The target is an M67 family metallopeptidase from Paenibacillus.

Target sequence: MDMDRPIILPEPVYRGLIRYCSEQSPCEACGLLLGSEAQGALHMERFVPVPNIAERPKHHFIMDPAALIPFLYPSPGEPAPAGIVHSHPRAAAVPSPEDLATPWSDIPSHWIVSLADPRSPVVRAYRYESGGRKYTELTWRLLRGGSGQAGDAESSVQ

Starting minibinder: MDLEDLPEKDRKIVMKMYKSYGGGQSSKKALEDALKRLKKVAEEKPELKEAVDVYYEYFKEQL

The two are predicted to dock like this:
């Protein structure tokens, strides 16, 4: 039941992640979506960019551990890692076999931002299944509006 | 400290970090630079020192 809860992505968080992925193109960008449950939904409260330290960053991503580790140990009440984001600068927003082989498959959602058409980014979210070969696309909703722009911080629950 | 002595969460995270850098997908230089940044995390966030020390030792073995 909780695995199928609604996922809410506030517009400021969406804009921040798109901007970051665009800025990193033609390299793959990566980062974290921090979220928490409220009112039966998973709210993605913040996008945290994580430097890609892959040797061939146009085709792969490897998240910088120094930027990643502090977020794996949130304090009580802080949003926790609820998603991993990476971009496909030239490919569709579909997981590759390499993406599915991630050691992070137990993170609840995996988000792919396709910039194959940079003027029309495509954002899709997935749950990766154990075994490294299957995935299920997740439904998510863009939350437009809100009171002010707090960068990537959550400040709006409708 | 042995890997088996860590809490299960820490052990799983260490193994995921180790797998992320195995297989030659990151350069030796990039890994060395990441290790330097990991040490700085412990200086800035002493509450994470034990976890960072464990990660540092396992990343260092990749060099």
């Amino acid at each position: 039941m909780d695995m199928d809860r609604p996922i809410i992505l506030p517009e400021p968080v969406y804009r921040g992640l798109i901007r970051y992925c665009s800025e990193q193109s033609p390299c793959e960008a990566c980062g974290l979506l921090l979220g928490s449950e409220a009112q039966g939904a998973l709210h993605m409260e913040r996008f945290v960019p994580v430097p890609n330290i892959a040797e061939r960053p146009k085709h792969h991503f490897i998240m910088d551990p120094a930027a990643l580790i502090p977020f794996l140990y949130p304090s009580p009440g802080e949003p926790a890692p609820a998603g991993i984001v990476h971009s496909h600068p030239r490919a569709a927003a579909v997981p590759s076999p390499e993406d599915l082989a991630t050691p992070w498959s137990d993170i609840p959602s995996h988000w792919i931002v396709s910039l194959a058409d940079p003027r029309s980014p495509v954002v899709r979210a997935y749950r990766y299944e154990s075994g490294g070969r299957k995935y299920t696309e997740l439904t998510w909703r863009l939350l437009r509006g809100g009171s002010g722009q707090a960068g990537d911080a959550e400040s709006s629950v409708q | 400290m042995d890997l088996e002595d860590l809490p299960e969460k820490d052990r799983k995270i260490v193994m995921k970090m180790y797998k992320s850098y195995g297989g030659g997908q990151s350069s030796k230089k990039a890994l060395e630079d990441a290790l330097k940044r990991l040490k700085k995390v412990a200086e800035e966030k002493p509450e994470l020192k034990e976890a960072v020390d464990v990660y540092y030792e396992y990343f260092k073995e990749q060099l």

All structures and binding changes here are computed predictions, not measurements.

## Leucine 48 to glutamate

The binder's Leu48 rests against the target's Pro70 and Tyr73. Does a glutamate mutant retain, exceed or fall short of the starting design's binding?

It is predicted to fall far short, with no reliable placement on the target. A charge is probably costly to bury against those rings.

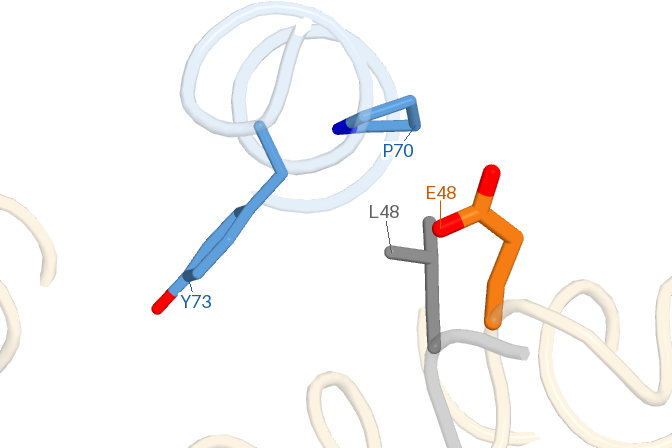
Leucine 48 to glutamate, overlaid on the earlier pose, with the old side chain gray, the new one orange, and target Pro70 and Tyr73 blue. Only one of the repeated predictions is pictured each time, with dashes for its possible hydrogen bonds; a bond that most other predictions lack is treated as absent in the text.

## Serine 20 to lysine

Ser20 only grazes the target's Ile62, Pro103 and Trp104. Does a lysine mutant bind about as well as the baseline, the best design so far?

No, predicted binding is far worse, and no convincing pose emerges. A long, charged side chain may not fit this largely nonpolar spot.

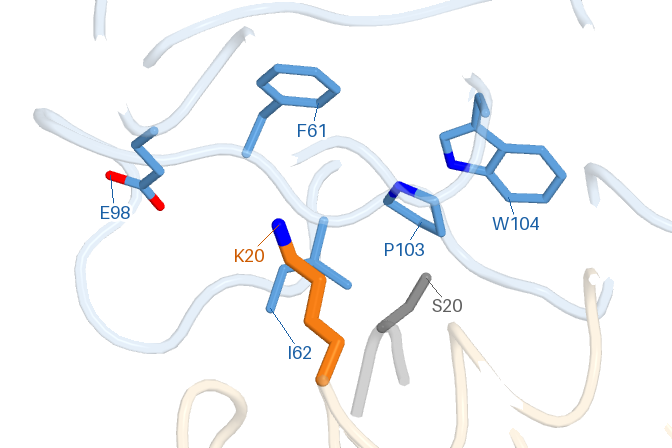
Serine 20 to lysine, with target Ile62, Pro103 and Trp104.

## Methionine 17 to leucine, alanine 34 to aspartate

Met17 touches the target's Pro65, Ile69 and Trp104, and Ala34 also meets that proline. Is it true that these substitutions change binding very little?

No, predicted binding deteriorates and the pose becomes uncertain. Either leucine's branching or a charge beside the proline could be responsible.

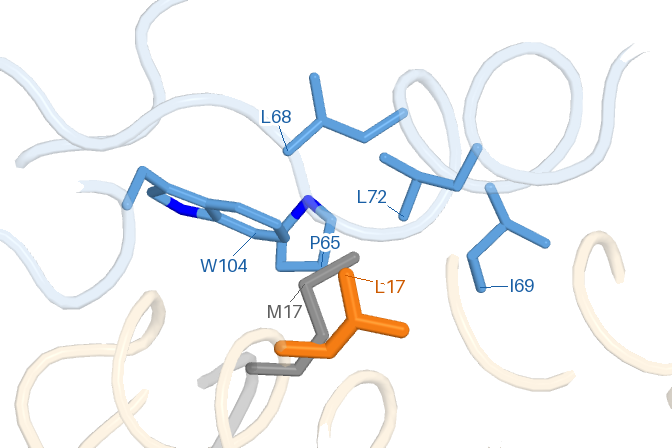
Methionine 17 to leucine, with target Pro65, Ile69 and Trp104.

## Leucine 48 to valine, alanine 51 to asparagine

Both original residues lean on the target's Tyr73, and Leu48 also reaches its Pro70. Is binding worse or better with this pair?

Worse, in the prediction, with no dependable pose. Valine may be too short, or asparagine too polar, to cover the tyrosine ring.

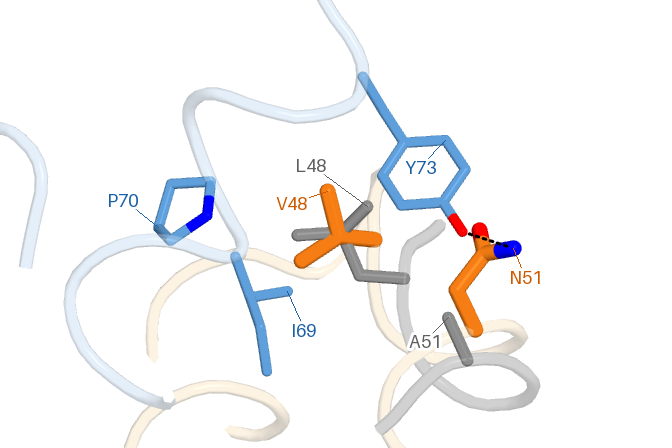
Leucine 48 to valine and alanine 51 to asparagine, with target Ile69, Pro70 and Tyr73.

## Serine 27 to asparagine

Ser27, in a binder loop, lies against the target's Glu55. Does asparagine match, beat or trail the baseline?

It beats it in predicted binding, and this mutant becomes the baseline. Asn27 has no steady target contact, but the binder shifts. Its Ile13 meets target Ile69, its Ser20 meets target Pro65, and its Lys16 hydrogen-bonds to the backbone of target Pro103, while its Met17 and Tyr21 give up some contacts. The benefit may be indirect, through the loop's shape.

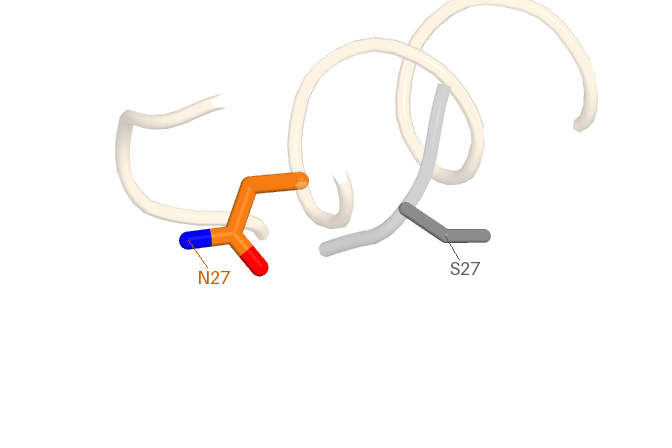
Serine 27 to asparagine, overlaid on the new pose, with no target residue near enough to draw.

## Leucine 38 to tyrosine, leucine 48 to phenylalanine

Leu38 covers the target's Ala66, Ile69 and Pro70, and Leu48 its Pro70 and Tyr73. Do this mutant and the baseline bind about equally?

No, the mutant is predicted to bind far worse. Both rings touch target Ile69, but neither keeps Pro70. Their bulk may push the binder out of position.

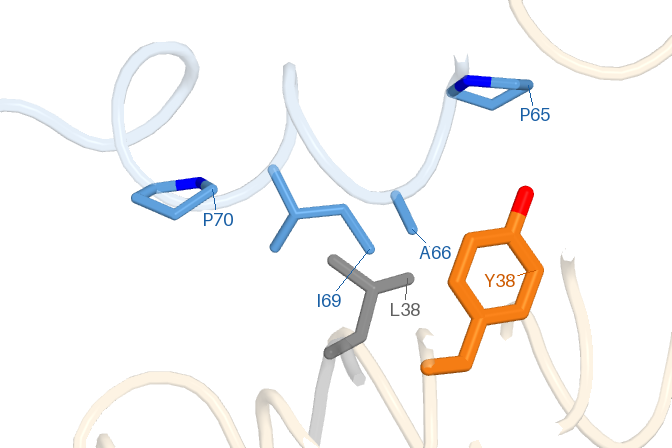
Leucine 38 to tyrosine, with target Pro65, Ala66, Ile69 and Pro70.

## Tyrosine 21 to methionine

Tyr21 contacts the target's Ile53 and Pro65 and hydrogen-bonds to its Asp64 and Ala66 backbone. Does methionine leave binding nearly unchanged?

No, modelled binding weakens. In a shifted pose, Met21 touches target Ile62 and Pro65 but makes neither hydrogen bond, suggesting that tyrosine's hydroxyl matters.

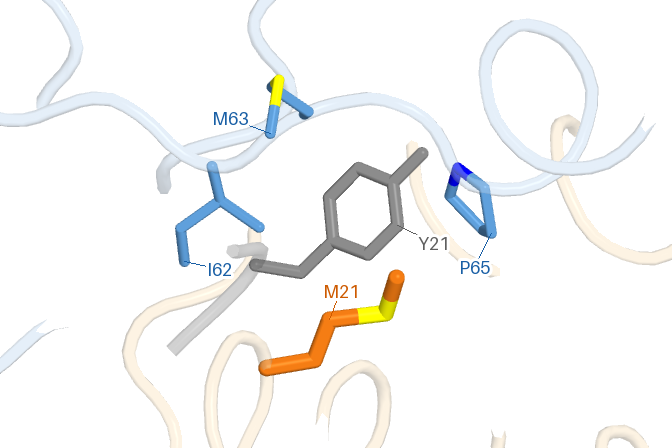
Tyrosine 21 to methionine, overlaid on the new pose, with target Ile62, Met63 and Pro65.

## Leucine 48 to tyrosine, tyrosine 55 to histidine

Leu48 sits on the target's Pro70 and Tyr73, and the binder's Tyr55 hydrogen-bonds to the latter. Do these substitutions help or hurt?

They hurt predicted binding. His55 keeps the hydrogen bond, but Tyr48 trades target Tyr73 for Ile69 as the binder moves. Losing leucine's fit may be the cost, though neither substitution is tested alone.

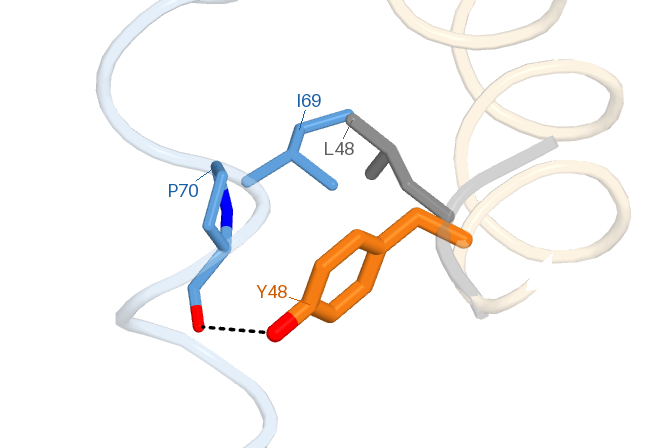
Leucine 48 to tyrosine, overlaid on the new pose, with target Ile69 and Pro70.

## Leucine 48 to tryptophan

Here only the leucine against target Pro70 and Tyr73 changes. Does tryptophan retain, exceed or fall short of baseline binding?

It falls far short in the prediction. Trp48 reaches the same partners, but the pose shifts and the contacts gained with Asn27 disappear. The site seems to want a nonpolar side chain of leucine's size.

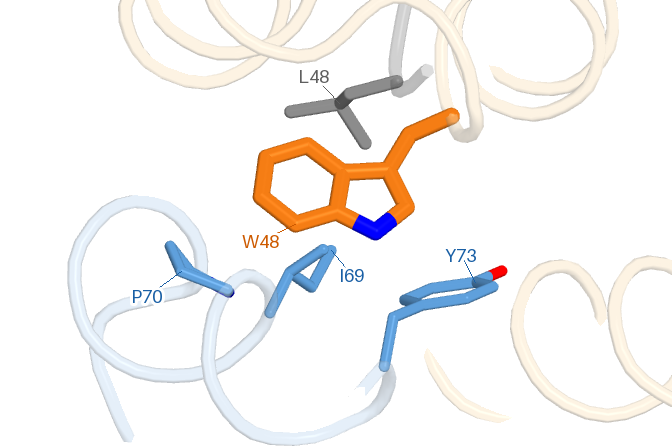
Leucine 48 to tryptophan, overlaid on the new pose, with target Pro70 and Tyr73.

## Leucine 38 to methionine, glutamate 47 to phenylalanine

Leu38 meets target Ala66, Ile69 and Pro70, while the binder's Glu47 touches target Tyr73 and hydrogen-bonds to Ser75 nearby. Is the mutant on a par with the baseline?

No, it is expected to bind worse. Met38 swaps target Pro70 for Pro65, and Phe47 only brushes target Tyr73, without the hydrogen bond. Either loss could matter.

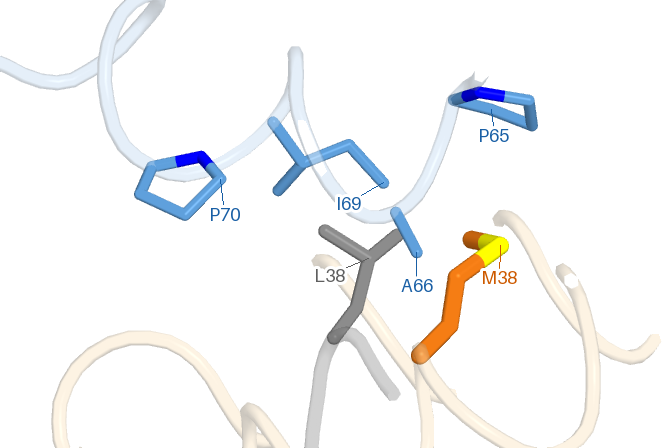
Leucine 38 to methionine, with target Pro65, Ala66, Ile69 and Pro70.

## Serine 20 to isoleucine, alanine 34 to leucine

Ser20 now contacts target Pro65, and the binder's Ala34 skims target Ala66. Is it true that enlarging both makes little difference?

No, computed binding drops sharply. Ile20 lies against target Pro103 and Trp104, the new leucine gains nothing, and the binder's Tyr21 loses its bond to target Asp64. At least one position may need to stay small.

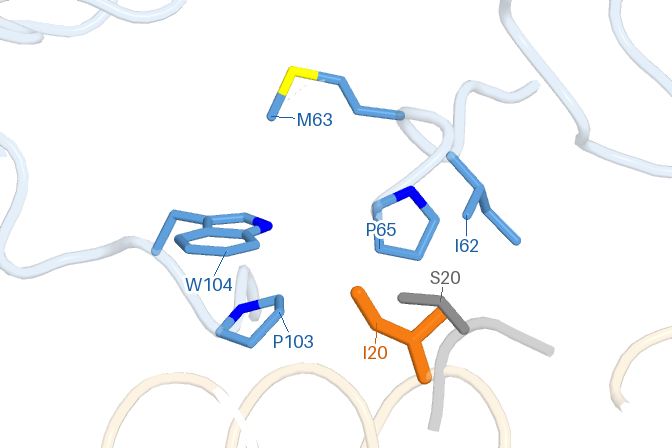
Serine 20 to isoleucine, with target Pro65, Pro103 and Trp104.

## Aspartate 10 to arginine, leucine 38 to isoleucine

Asp10 scarcely reaches target Tyr73, while the binder's Leu38 spans target Ala66, Ile69 and Pro70. Is binding worse or better after both substitutions?

Far worse, by prediction. Arg10 settles against target Tyr73, but Ile38 holds only target Pro65 and Ile69 in a shifted pose. Branching near the backbone may spoil the fit, though the charge reversal could also contribute.

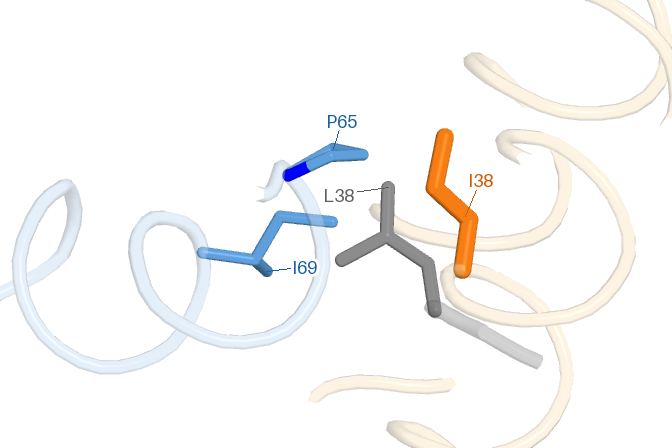
Leucine 38 to isoleucine, overlaid on the new pose, with target Pro65 and Ile69.

## Tyrosine 21 to tryptophan

Tyr21 rests on the target's Ile53 and Pro65, with hydrogen bonds to its Asp64 and Ala66. Does a larger ring match, beat or trail the baseline?

It trails far behind in predicted binding. Trp21 adds target Ile62, but the binder moves and both hydrogen bonds vanish. As with methionine, nonpolar contact apparently cannot replace them.

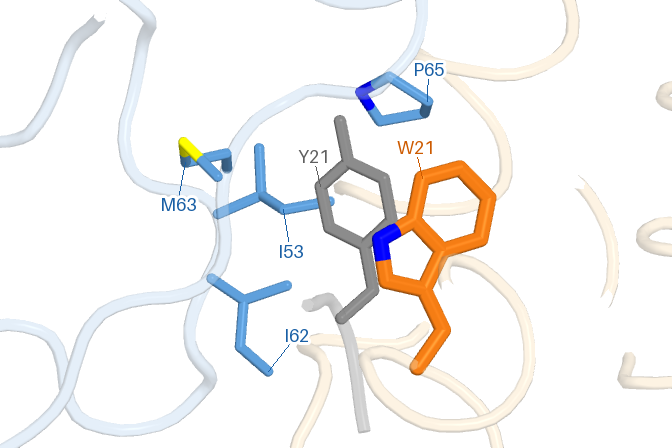
Tyrosine 21 to tryptophan, overlaid on the new pose, with target Ile53, Ile62 and Pro65.

## Arginine 37 to tryptophan, lysine 45 to methionine

Arg37 forms a salt bridge with target Asp64. The binder's Lys45 forms another with target Glu78, and both touches and hydrogen-bonds to target Tyr73. Does the mutant bind about equally well?

No, it is predicted to bind far worse, with no trustworthy pose. Removing both charge pairs is a likely cause, though their shares are unknown.

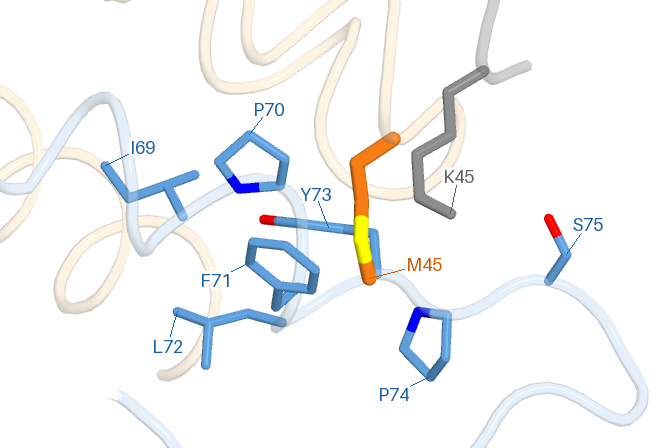
Lysine 45 to methionine, overlaid on the earlier pose, with target Pro70, Tyr73 and Ser75.

## Lysine 19 to glutamate, tyrosine 55 to phenylalanine

Lys19 has no stable target contact in the baseline, and the binder's Tyr55 hydrogen-bonds to target Tyr73. Do these substitutions leave binding much the same?

No, predicted binding improves greatly, and both join Asn27 in the baseline. Glu19 touches target Pro103, while Phe55 has no steady partner. In the new pose, binder Ser20 hydrogen-bonds to target Trp104, binder Asp10 meets target Tyr73, and binder Tyr21 regains target Ile62. This reseating may explain the gain, but neither substitution can be credited alone.

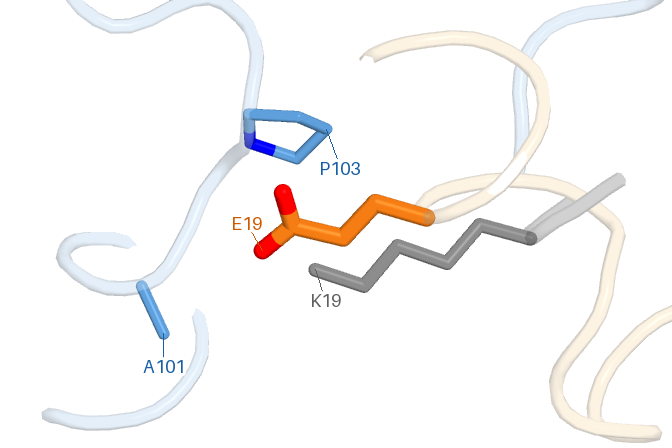
Lysine 19 to glutamate, with target Ala101 and Pro103.

## Arginine 37 to lysine

Arg37 pairs with the target's Asp64 and lies against its Ala66. Is binding worse or better with lysine?

Worse, as modelled. Lys37 holds neither contact, and the binder's Gln25 and Asn27 lose hydrogen bonds to the target's Ile53 and Glu55. Charge alone seems insufficient without arginine's reach and broad hydrogen-bonding tip.

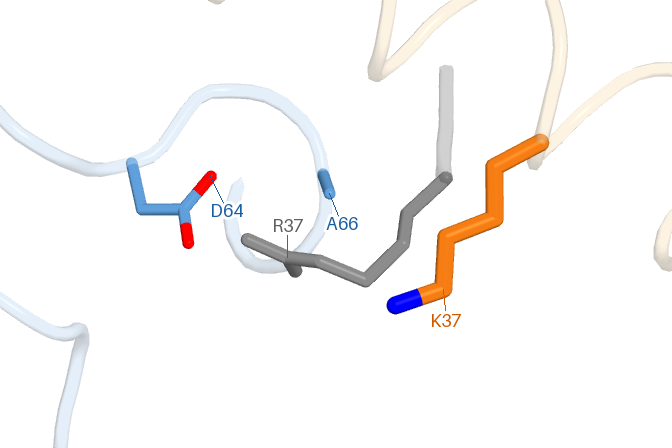
Arginine 37 to lysine, with target Asp64 and Ala66.

## Glutamine 62 to asparagine

Gln62, near the binder's end, has no lasting target contact. Does asparagine retain, exceed or fall short of baseline binding?

It retains about the same predicted binding and is not carried forward. Asn62 also lacks a steady partner, which probably explains the tolerance.

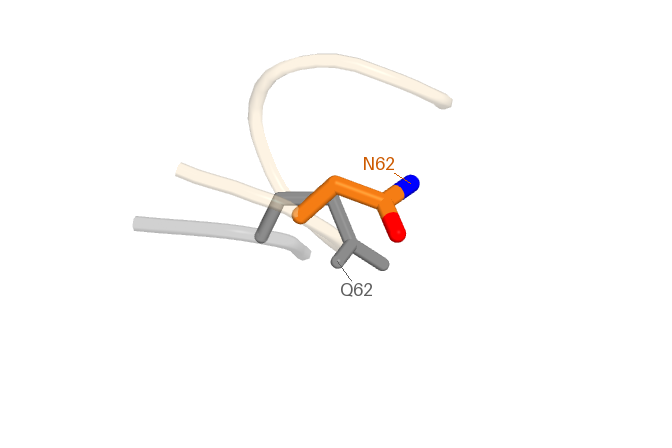
Glutamine 62 to asparagine, with no target residue near enough to draw.

## Lysine 29 to glutamate

Lys29, in the binder's second helix, makes no consistent target contact. Do the glutamate mutant and the baseline bind about equally?

No, the mutant is predicted to bind far worse. Glu29 has no steady partner either, so the contacts do not explain the result.

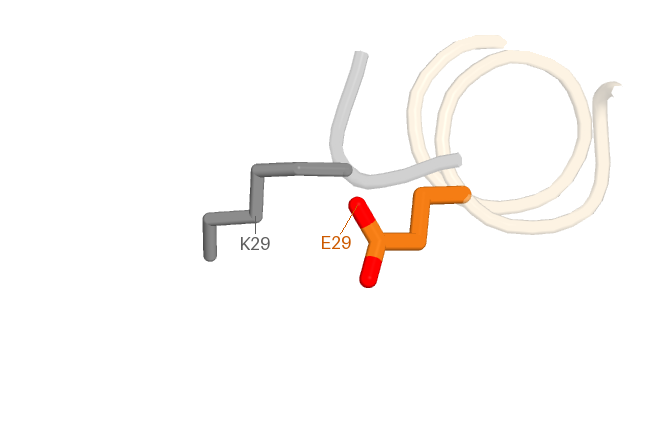
Lysine 29 to glutamate, overlaid on the new pose, with no target residue near enough to draw.

## Methionine 17 to glutamine

Met17 now rests on target Ile69. Is it true that similarly sized glutamine changes little?

No, predicted binding deteriorates greatly. Gln17 hydrogen-bonds to target Trp104 instead, and the binder shifts, pulling its Ile13 off target Leu72 and Tyr73. A polar amide probably suits this oily patch poorly.

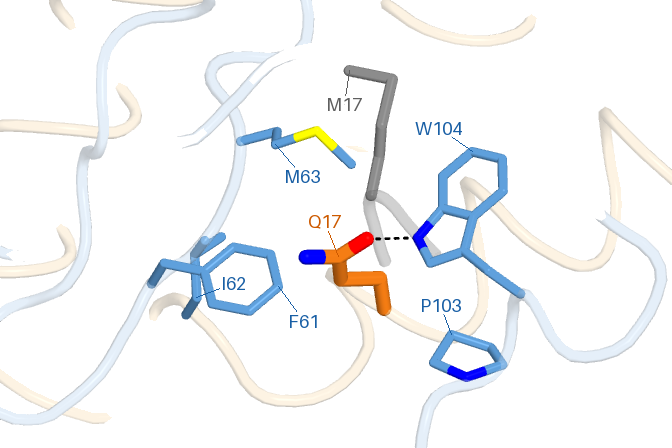
Methionine 17 to glutamine, overlaid on the new pose, with target Ile62, Pro103 and Trp104.

## What the predictions favor

The best design combines serine 27 to asparagine, lysine 19 to glutamate and tyrosine 55 to phenylalanine. It has a confidently modelled interface and is predicted to bind far better than the start.

Final sequence: MDLEDLPEKDRKIVMKMYESYGGGQSNKKALEDALKRLKKVAEEKPELKEAVDVFYEYFKEQL

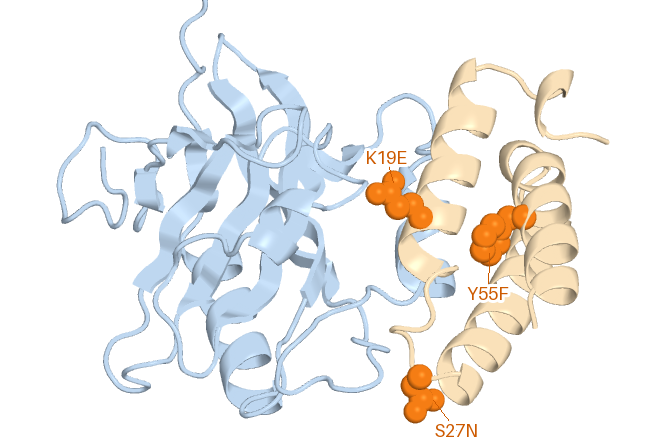
The final complex, with the target pale blue, the binder pale orange and the substituted side chains as orange spheres.

The predictions favor medium-sized nonpolar side chains along the target's stretch from Pro65 to Tyr73, supplied by the binder's Ile13, Met17, Leu38 and Leu48. They also favor tyrosine at binder position 21, where it combines ring packing with a hydrogen bond to the backbone of target Met63.

Polar contacts surround that patch. The binder's Arg37 and Lys16 pair with target Asp64 and Asp106, respectively. Its small Ser20 hydrogen-bonds to target Trp104, its Asn27 to target Ile53 and Glu55, and its Lys45 to the target backbone at Pro70 and Tyr73. The binder's Glu19 and Phe55 are favored as a pair.

In the binder, the predictions argue against charge or extra bulk at 48 and 20, a polar amide at 17, replacing Tyr21 or Arg37, and reversing the charge at 29. Replacements for Leu38 also fare poorly, though each comes with a second substitution.